Q: A lysine sits beside a run of hydrophobic side chains on this target, a bacterial anti-sigma factor antagonist. What are the starting sequences?

A: The target is MNLKIETKNDILIIFVREERLDAHNSGDLKTKMQELFTSGTKNILVDLNEVRFIDSSGLGALVSGFKNAISHQGSLKLASLQPQVKSMFELTRLHRVFEIFGSTAEAVENF

The 72-residue minibinder starts as SMRKKIEIAVLKIVIRILKGALKALKKTLKGLEDAGNKGEKTRTIKLAVKTIKGLIKILEKELKEDEEELAN

A model of the two together, with the target as the first chain:
């Protein structure tokens, strides 16, 4: 799975460098977030700018990451949702679970 | 221990969030299935229904595991 990881102001930013977040790769993202929280990372931002499609496995992986954040007294937030992905969050009501920003810059400034 | 008590409190919060999300997903699913009976936008409604059903299944599994953890 193609991930780019950066750190800014104690926020670990995961850029998902994939067009799809689905059953083929969502387990990798889930495992990566779990490893980071377990190792002591507190604040993760997942940037989905390149993601054009998400399915139930992708959504489930993000929910699992959110649970891991809470379990480690940290935070998981999202940024840069494309319209079709944003619509899926709204349809599933997950926009009420996650704090979602229009851009990574906005998310870092307001984290 | 205090650490164990904190872990239990966090797990209870996670369980509450999952139950709320599942309730909302099930309500949305019913609304979409009712709309699908009209035949309009059938492809879009079918995709949404499939996605929501899949997510419900995933979250129900996680909820069951978390409830079992809380009981132990």
């Amino acid at each position: 799975m193609n991930l780019k990881i950066e750190t800014k102001n104690d926020i670990l930013i995961i850029f998902v460098r994939e067009e799809r977040l689905d059953a083929h790769n969502s387990g990798d993202l889930k495992t990566k977030m779990q490893e980071l929280f377990t190792s002591g990372t507190k604040n993760i931002l997942v940037d989905l700018n390149e993601v054009r499609f998400i399915d139930s496995s992708g959504l489930g992986a993000l929910v699992s990451g959110f649970k891991n954040a809470i379990s480690h007294q940290g935070s998981l937030k999202l940024a840069s949702l494309q319209p079709q992905v944003k619509s899926m969050f709204e349809l599933t009501r997950l926009h009420r679970v996650f704090e979602i920003f229009g851009s990574t810059a906005e998310a870092v400034e307001n984290f | 221990s205090m650490r164990k008590k904190i872990e239990i409190a966090v797990l209870k919060i996670v369980i509450r969030i999952l139950k709320g999300a599942l309730k909302a997903l099930k309500k949305t699913l019913k609304g979409l299935e009712d709309a699908g009976n009209k035949g309009e936008k059938t492809r879009t409604i079918k995709l949404a229904v499939k996605t929501i059903k899949g997510l419900i299944k995933i979250l129900e599994k996680e909820l069951k595991e978390d409830e079992e953890e809380l009981a132990n």

Every structure here is computed, and so is every verdict on whether binding rises, falls or holds. Changes are always in the binder, and each mutant is built on and compared with the incumbent, the best design so far.

Q: What do p.Leu18Ala, p.Thr51Ile and p.Gly54Asp do? Leu18, in the first helix, lies against target Lys67. In the second, Thr51 meets target Ser56 and Met88, and Gly54 grazes Ser56.

A: The mutant comes out behind in the prediction. Ile51 and Asp54 keep the old partners, but Ala18 loses Lys67, and binder Ile17 leaves target Phe66. Reduced first-helix packing may be responsible.

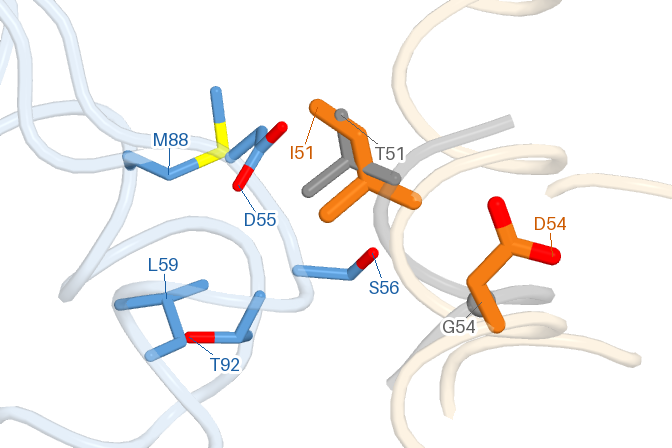
The changes p.Thr51Ile and p.Gly54Asp near Ser56 and Met88, with old side chains gray, new ones orange and target residues blue. These views use one predicted model apiece and draw its polar contacts as dashes; only those that persist from model to model count as bonds in the text.

Q: And p.Leu18Ala with p.Ala24Arg and p.Glu62Asp? Ala24 touches target Arg93, and Glu62 forms a salt bridge with Lys67.

A: Binding is predicted to be weaker. Ala18 and Arg24 have no lasting partners, and Asp62 only brushes target Lys30 and Lys67. Aspartate is probably too short for the bridge.

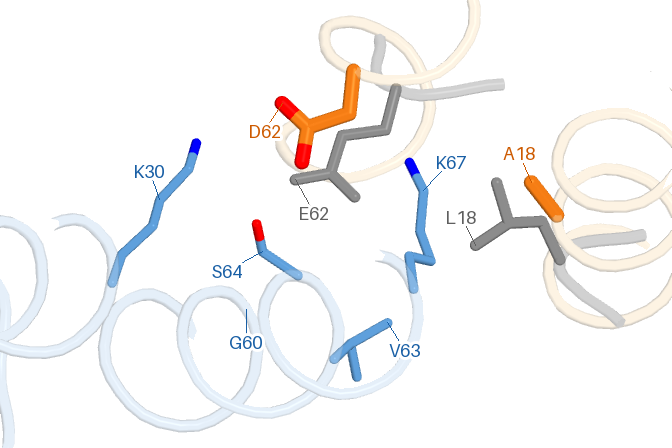
The changes p.Glu62Asp and p.Leu18Ala, with target Lys30 and Lys67.

Q: What about p.Val14Ala, p.Leu18Met and p.Leu55Ile? Val14 contacts target Lys67 and Ile70, Leu18 contacts Lys67, and Leu55 rests on target Leu59 and Thr92.

A: They are predicted to destabilize the complex greatly. No reliable binding arrangement emerges, so contacts cannot identify the cause.

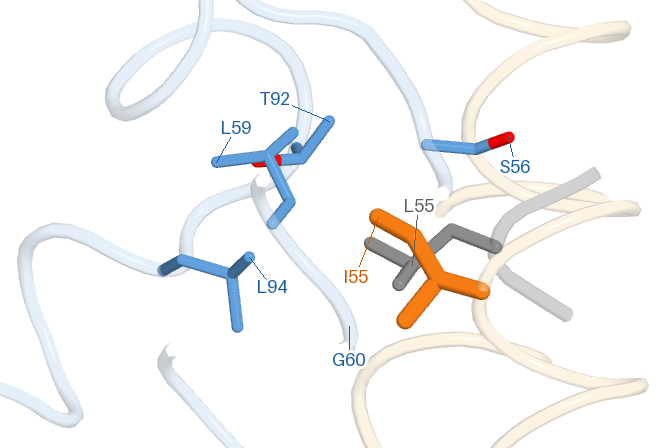
The change p.Leu55Ile, with target Leu59 and Thr92.

Q: Suppose the first helix takes p.Val10Ile, p.Val14Trp and p.Ile17Tyr? Val10 meets target Ile70 and Ser71, Val14 meets Lys67 and Ile70, and Ile17 meets Phe66.

A: The prediction is about level, so the incumbent stays. Trp14 covers target Val63, Phe66 and Lys67, and Tyr17 reaches Val97, while Ile10 loosens. Gains and losses may cancel.

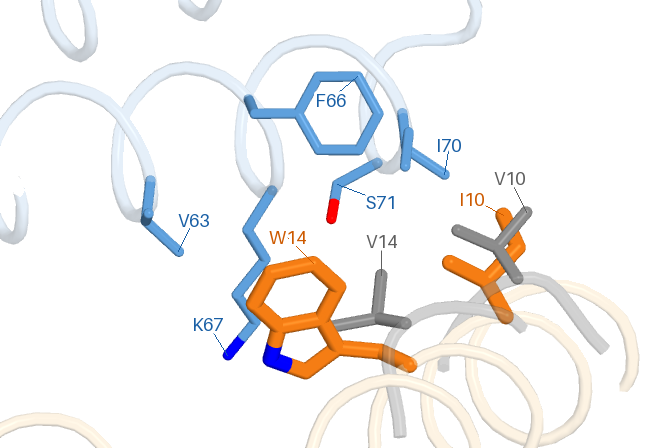
The changes p.Val14Trp and p.Val10Ile, with target Phe66, Lys67 and Ile70.

Q: How about p.Leu18Glu, p.Ala24Val and p.Ile52Val? Leu18 touches target Lys67, Ala24 touches Arg93, and Ile52 skims Leu91 and Thr92.

A: This mutant is predicted to bind more weakly. Glu18 gains a salt bridge to Lys67, and the new valines touch Arg93 and Thr92, but binder contacts with target Phe66 and Ile70 disappear. The bridge apparently cannot repay that hydrophobic packing.

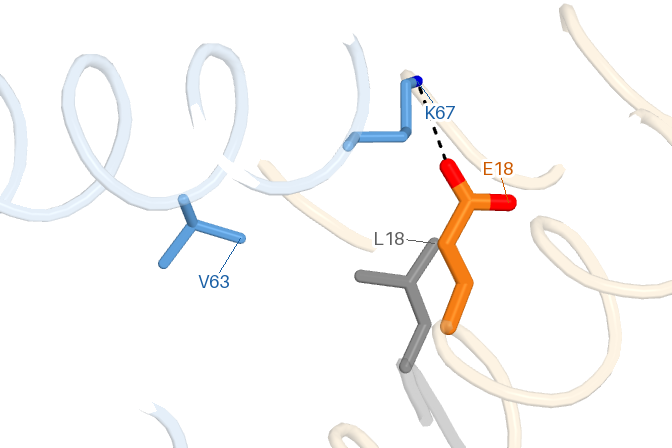
The change p.Leu18Glu, with target Val63 and Lys67.

Q: What of p.Ile17Val, p.Leu55Lys and p.Glu62Val? The old residues engage target Phe66, Leu59 with Thr92, and Lys67, respectively.

A: They come out far behind in the prediction, with no trustworthy placement. Putting a charge on a hydrophobic patch while removing a salt bridge is a plausible cause.

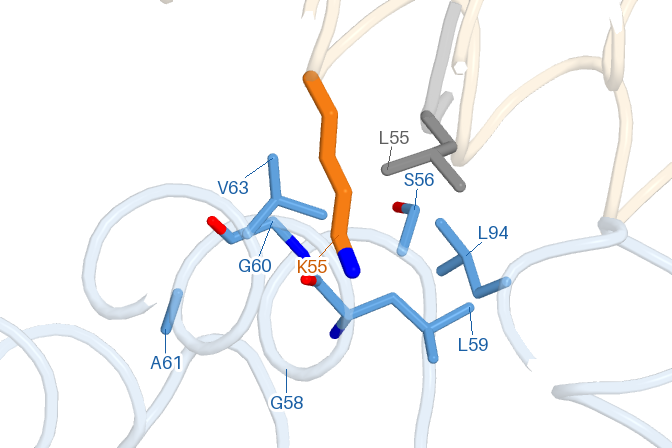
The change p.Leu55Lys, laid onto the incumbent's pose, near target Leu59 and Leu94.

Q: What follows from p.Ala24Gly, p.Leu47Arg and p.Ile52Ala? Ala24 touches target Arg93, Leu47 in the second helix has no regular partner, and Ile52 skims Leu91 and Thr92.

A: They are predicted to stabilize the complex, and all three carry forward. Gly24 and Ala52 touch little, but Arg47 lies along target Phe53 and Met88 and hydrogen-bonds to the Ile54 backbone. Its long chain and polar tip may help, though no change is isolated.

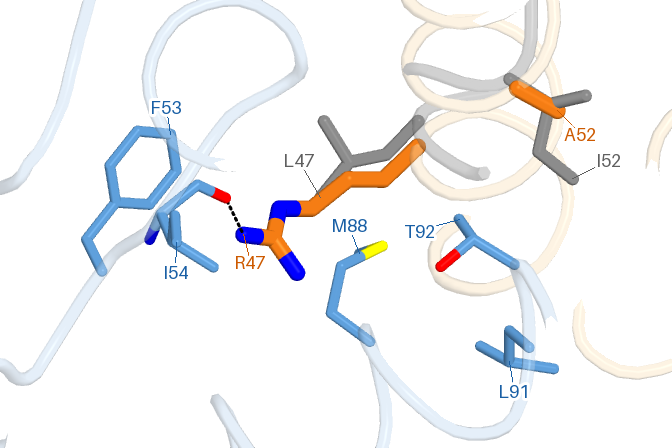
The changes p.Leu47Arg and p.Ile52Ala, with target Phe53, Ile54 and Met88.

Q: And p.Ser1Asn, p.Thr28Ile and p.Thr44Arg? Ser1, at the terminus, and Thr44, in the second helix, lack steady contacts. Thr28 grazes target Leu91 and Arg93.

A: The mutant is predicted to bind far more tightly and becomes the incumbent. Asn1 and Ile28 have no stable partners, and Arg44 just brushes target Ser87 and Leu91. However, the binder shifts, letting its Arg3 hydrogen-bond to target His72 and the Ser71 backbone. The benefit seems indirect, through repositioning.

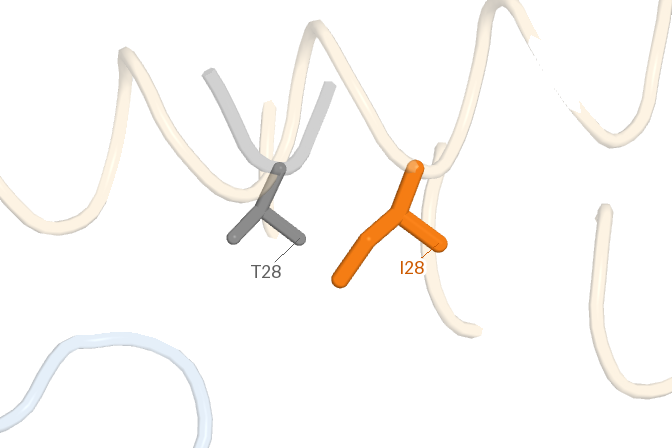
The change p.Thr28Ile, with the old binder laid onto the new pose and no target residue close enough to draw.

Q: What about p.Asn1Ser, p.Arg44Thr and p.Arg47Leu? Asn1 is free, Arg44 brushes target Ser87 and Leu91, and Arg47 engages Phe53, Ile54 and Met88.

A: Much weaker binding is predicted. Leu47 keeps only Met88, the binder moves, and its Arg3 loses Ser71 and His72. The retained Ile28 seems insufficient to hold the pose.

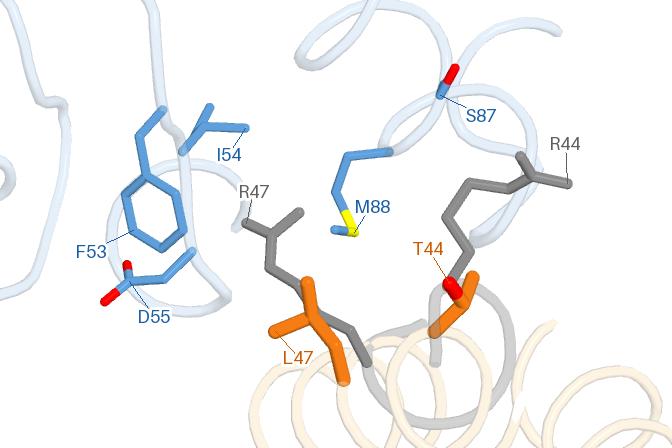
The changes p.Arg47Leu and p.Arg44Thr, with target Phe53, Ser87 and Met88.

Q: How do p.Arg3Gln, p.Ile6His and p.Thr51Trp fare? Arg3 holds target Ser71 and His72, Ile6 meets Ile70 and Ser71, and Thr51 meets Ser56 and Met88.

A: They come out behind in the prediction. Trp51 adds contacts with target Ile54, Leu59 and Thr92, but binder Arg47 loses Phe53 and Ile54, perhaps through crowding. Gln3 and His6 retain only packing with Ser71.

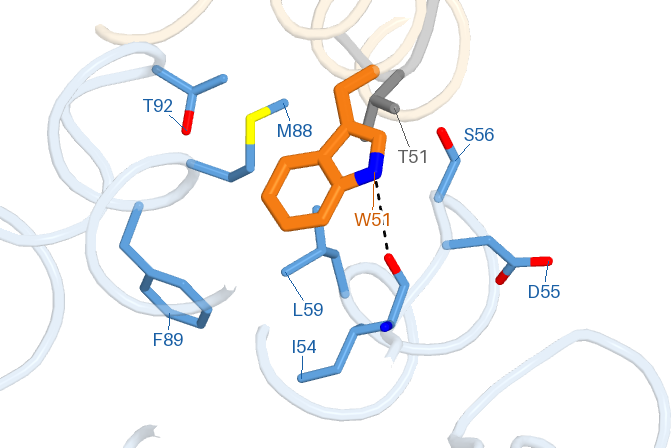
The change p.Thr51Trp, with target Ile54, Leu59, Met88 and Thr92.

Q: And p.Glu7Lys, p.Ala48Glu and p.Gly54Ile? Glu7 touches target Lys67 and hydrogen-bonds to Ser71, Ala48 sits against Met88 and Leu91, and Gly54 grazes Ser56.

A: Strong destabilization of the complex is predicted. All three keep their neighbors, but the Ser71 hydrogen bond goes and binder Arg47 disengages. Lys7 beside a target lysine and Glu48 against hydrophobic residues both look unfavorable.

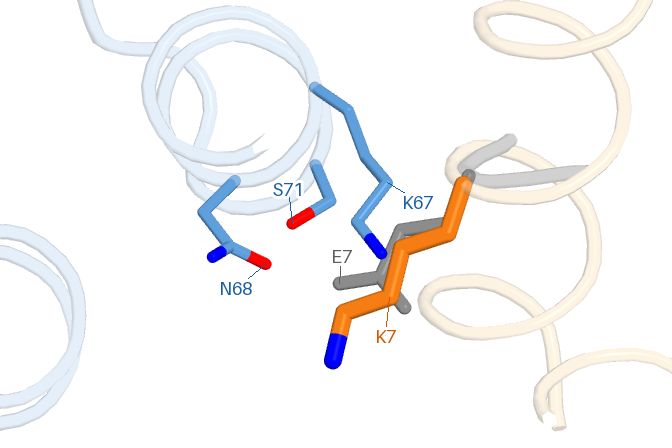
The change p.Glu7Lys, with target Lys67, Asn68 and Ser71.

Q: What happens with p.Arg44Thr, p.Arg47Leu and p.Ala52Leu? The arginines border target Ser87 and Leu91, and Phe53, Ile54 and Met88, respectively. Ala52 skims Thr92.

A: The prediction puts this mutant far behind. Thr44, Leu47 and Leu52 settle on Leu91, Met88 and Thr92, yet the pose shifts and binder Arg3 lets go. Local packing apparently cannot compensate.

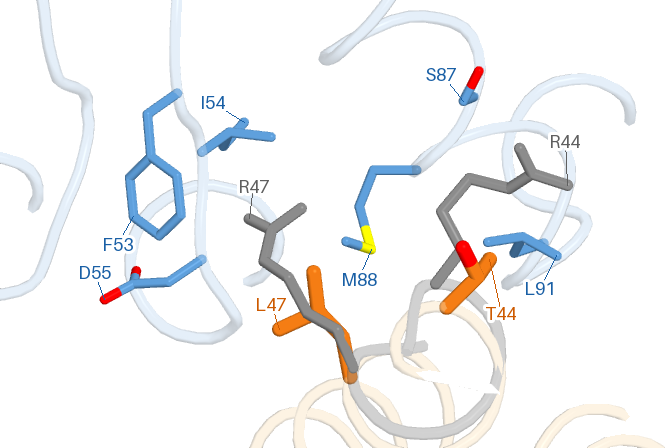
The changes p.Arg47Leu and p.Arg44Thr, with target Phe53, Met88 and Leu91.

Q: What about p.Glu7Asn, p.Ile45Leu and p.Arg47Asn? Glu7 meets target Lys67 and Ser71, Ile45 grazes Leu91, and Arg47 engages Phe53, Ile54 and Met88.

A: Predicted binding is essentially unchanged, and the incumbent remains. Asn7 preserves the Ser71 hydrogen bond, Leu45 still grazes Leu91, and Asn47 hardly reaches Met88. Arg47's contacts therefore seem dispensable here.

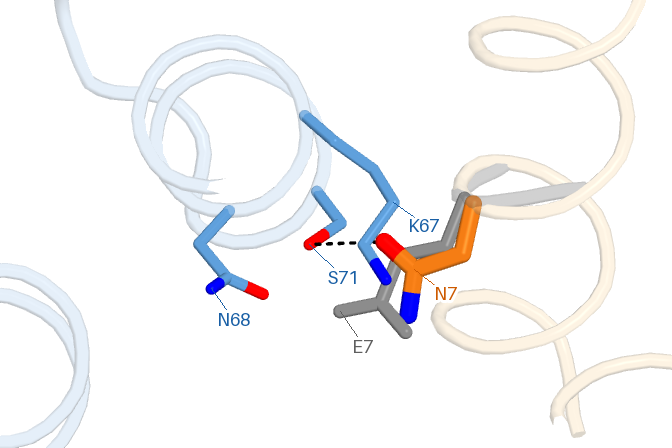
The change p.Glu7Asn, with target Lys67 and Ser71.

Q: And p.Leu18Tyr, p.Ala52Asp and p.Leu59Tyr? Leu18 now rests on target Leu94, Ala52 skims Thr92, and binder Leu59 meets target Val63.

A: They are predicted to destabilize the complex severely, leaving no dependable pose. The tyrosines may be too bulky, or the aspartate poorly accommodated.

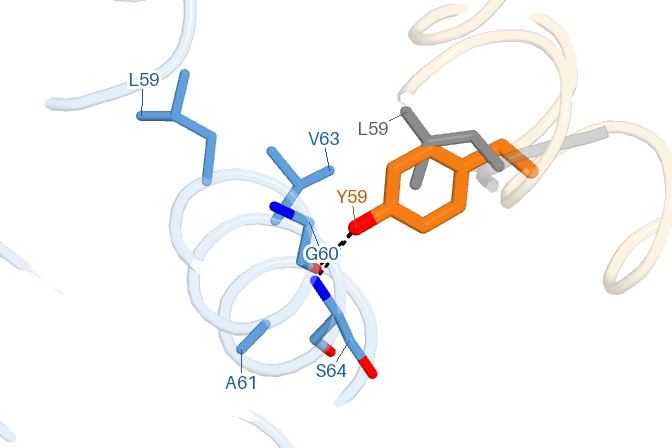
The change p.Leu59Tyr, with target Gly60, Val63 and Ser64.

Q: What do p.Asn1Ser, p.Gly24Ala and p.Arg44Thr do? Of the old residues, only Arg44 reaches the target, lightly, at Ser87 and Leu91.

A: The mutant is predicted to bind far more weakly. Thr44 just brushes Leu91, the binder shifts, and its Arg3 loses Ser71 and His72. Each reversion of Arg44 has done this, which implicates it, although it never changes alone and its slight contacts do not explain why.

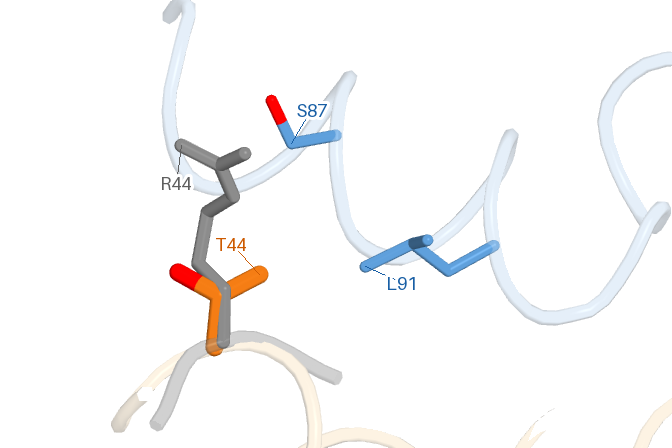
The change p.Arg44Thr, with target Ser87 and Leu91.

Q: How about p.Arg3Ala, p.Leu18Glu and p.Leu25Ala? Arg3 holds target Ser71 and His72, while Leu18 and Leu25 rest on Leu94 and Leu91.

A: They come out far behind in the prediction, without a credible arrangement. The first helix probably loses both polar and hydrophobic support.

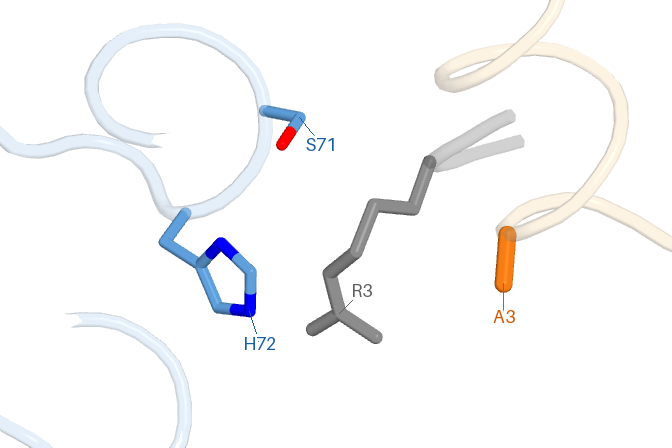
The change p.Arg3Ala, laid onto the incumbent's pose, with target Ser71 and His72.

Q: And p.Glu7Trp, p.Thr51Gly and p.Gly54His? Glu7 meets target Lys67 and Ser71, Thr51 meets Ser56 and Met88, and Gly54 grazes Ser56.

A: Predicted binding is much weaker. His54 hydrogen-bonds to Ser56, but Gly51 loses Met88, and Trp7 trades Ser71 for target Asn68. Binder Ile6 also detaches, suggesting that both helices sit less well.

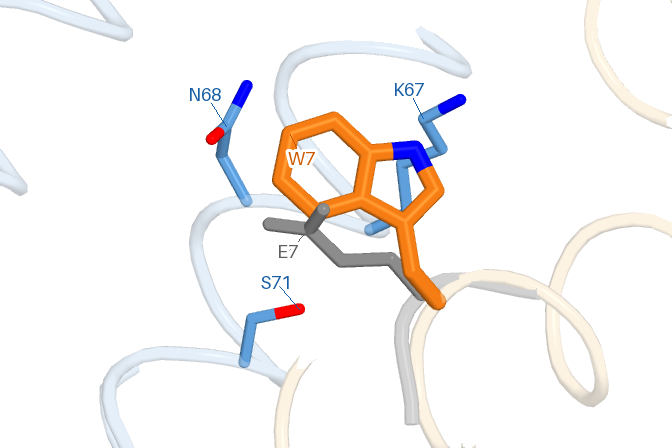
The change p.Glu7Trp, with target Lys67, Asn68 and Ser71.

Q: What of p.Leu11Lys, p.Arg47Lys and p.Ala48Ser? Leu11 lies against target Lys67, Arg47 engages Phe53, Ile54 and Met88, and Ala48 meets Met88 and Leu91.

A: The complex is predicted to be greatly destabilized. Lys47 scarcely reaches Met88, and Ser48 keeps only Leu91. Lys11 puts a like charge beside Lys67, which gains a bridge to binder Glu7 but loses the one to Glu62. Repulsion likely contributes.

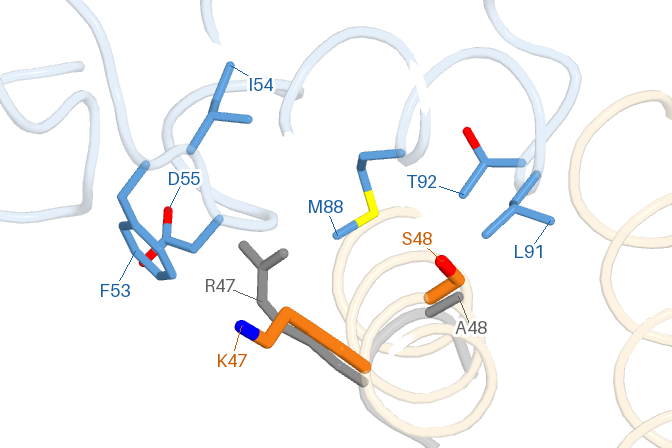
The changes p.Ala48Ser and p.Arg47Lys, with target Phe53, Met88 and Leu91.

Q: Which design is best overall?

A: The incumbent carrying p.Ser1Asn, p.Ala24Gly, p.Thr28Ile, p.Thr44Arg, p.Leu47Arg and p.Ile52Ala, with a confidently modelled interface, is predicted to bind far more tightly than the start: NMRKKIEIAVLKIVIRILKGALKGLKKILKGLEDAGNKGEKTRRIKRAVKTAKGLIKILEKELKEDEEELAN

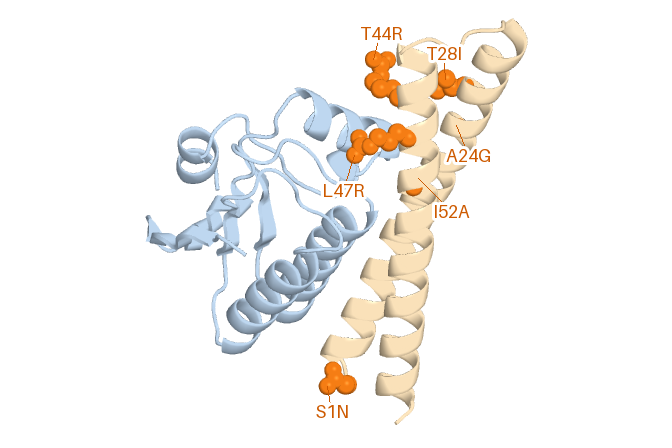
The final complex, with the target pale blue, the binder pale orange and the changed side chains as orange spheres.

Q: What does this target want from a binder?

A: The predictions favor hydrophobic binder residues at 6, 10, 14, 18, 25, 55 and 59, covering target Ile70, Phe66, Val63, Leu94, Leu91 and Leu59. Around target Lys67, they favor Leu11 and the acidic Glu62 and Asp66. Target Ser71 and His72 suit Arg3, with glutamate or asparagine at 7 hydrogen-bonding to Ser71. Arg44 accompanies the preferred pose, while 47 accepts arginine or asparagine. Compact Ala48, Thr51 and Gly54 suit the surface around target Ser56 and Met88.

They disfavor lysines beside Lys67, charges on hydrophobic patches and extra bulk at 51, 54 or 59. Because the changes come in groups, each single-position preference remains an inference.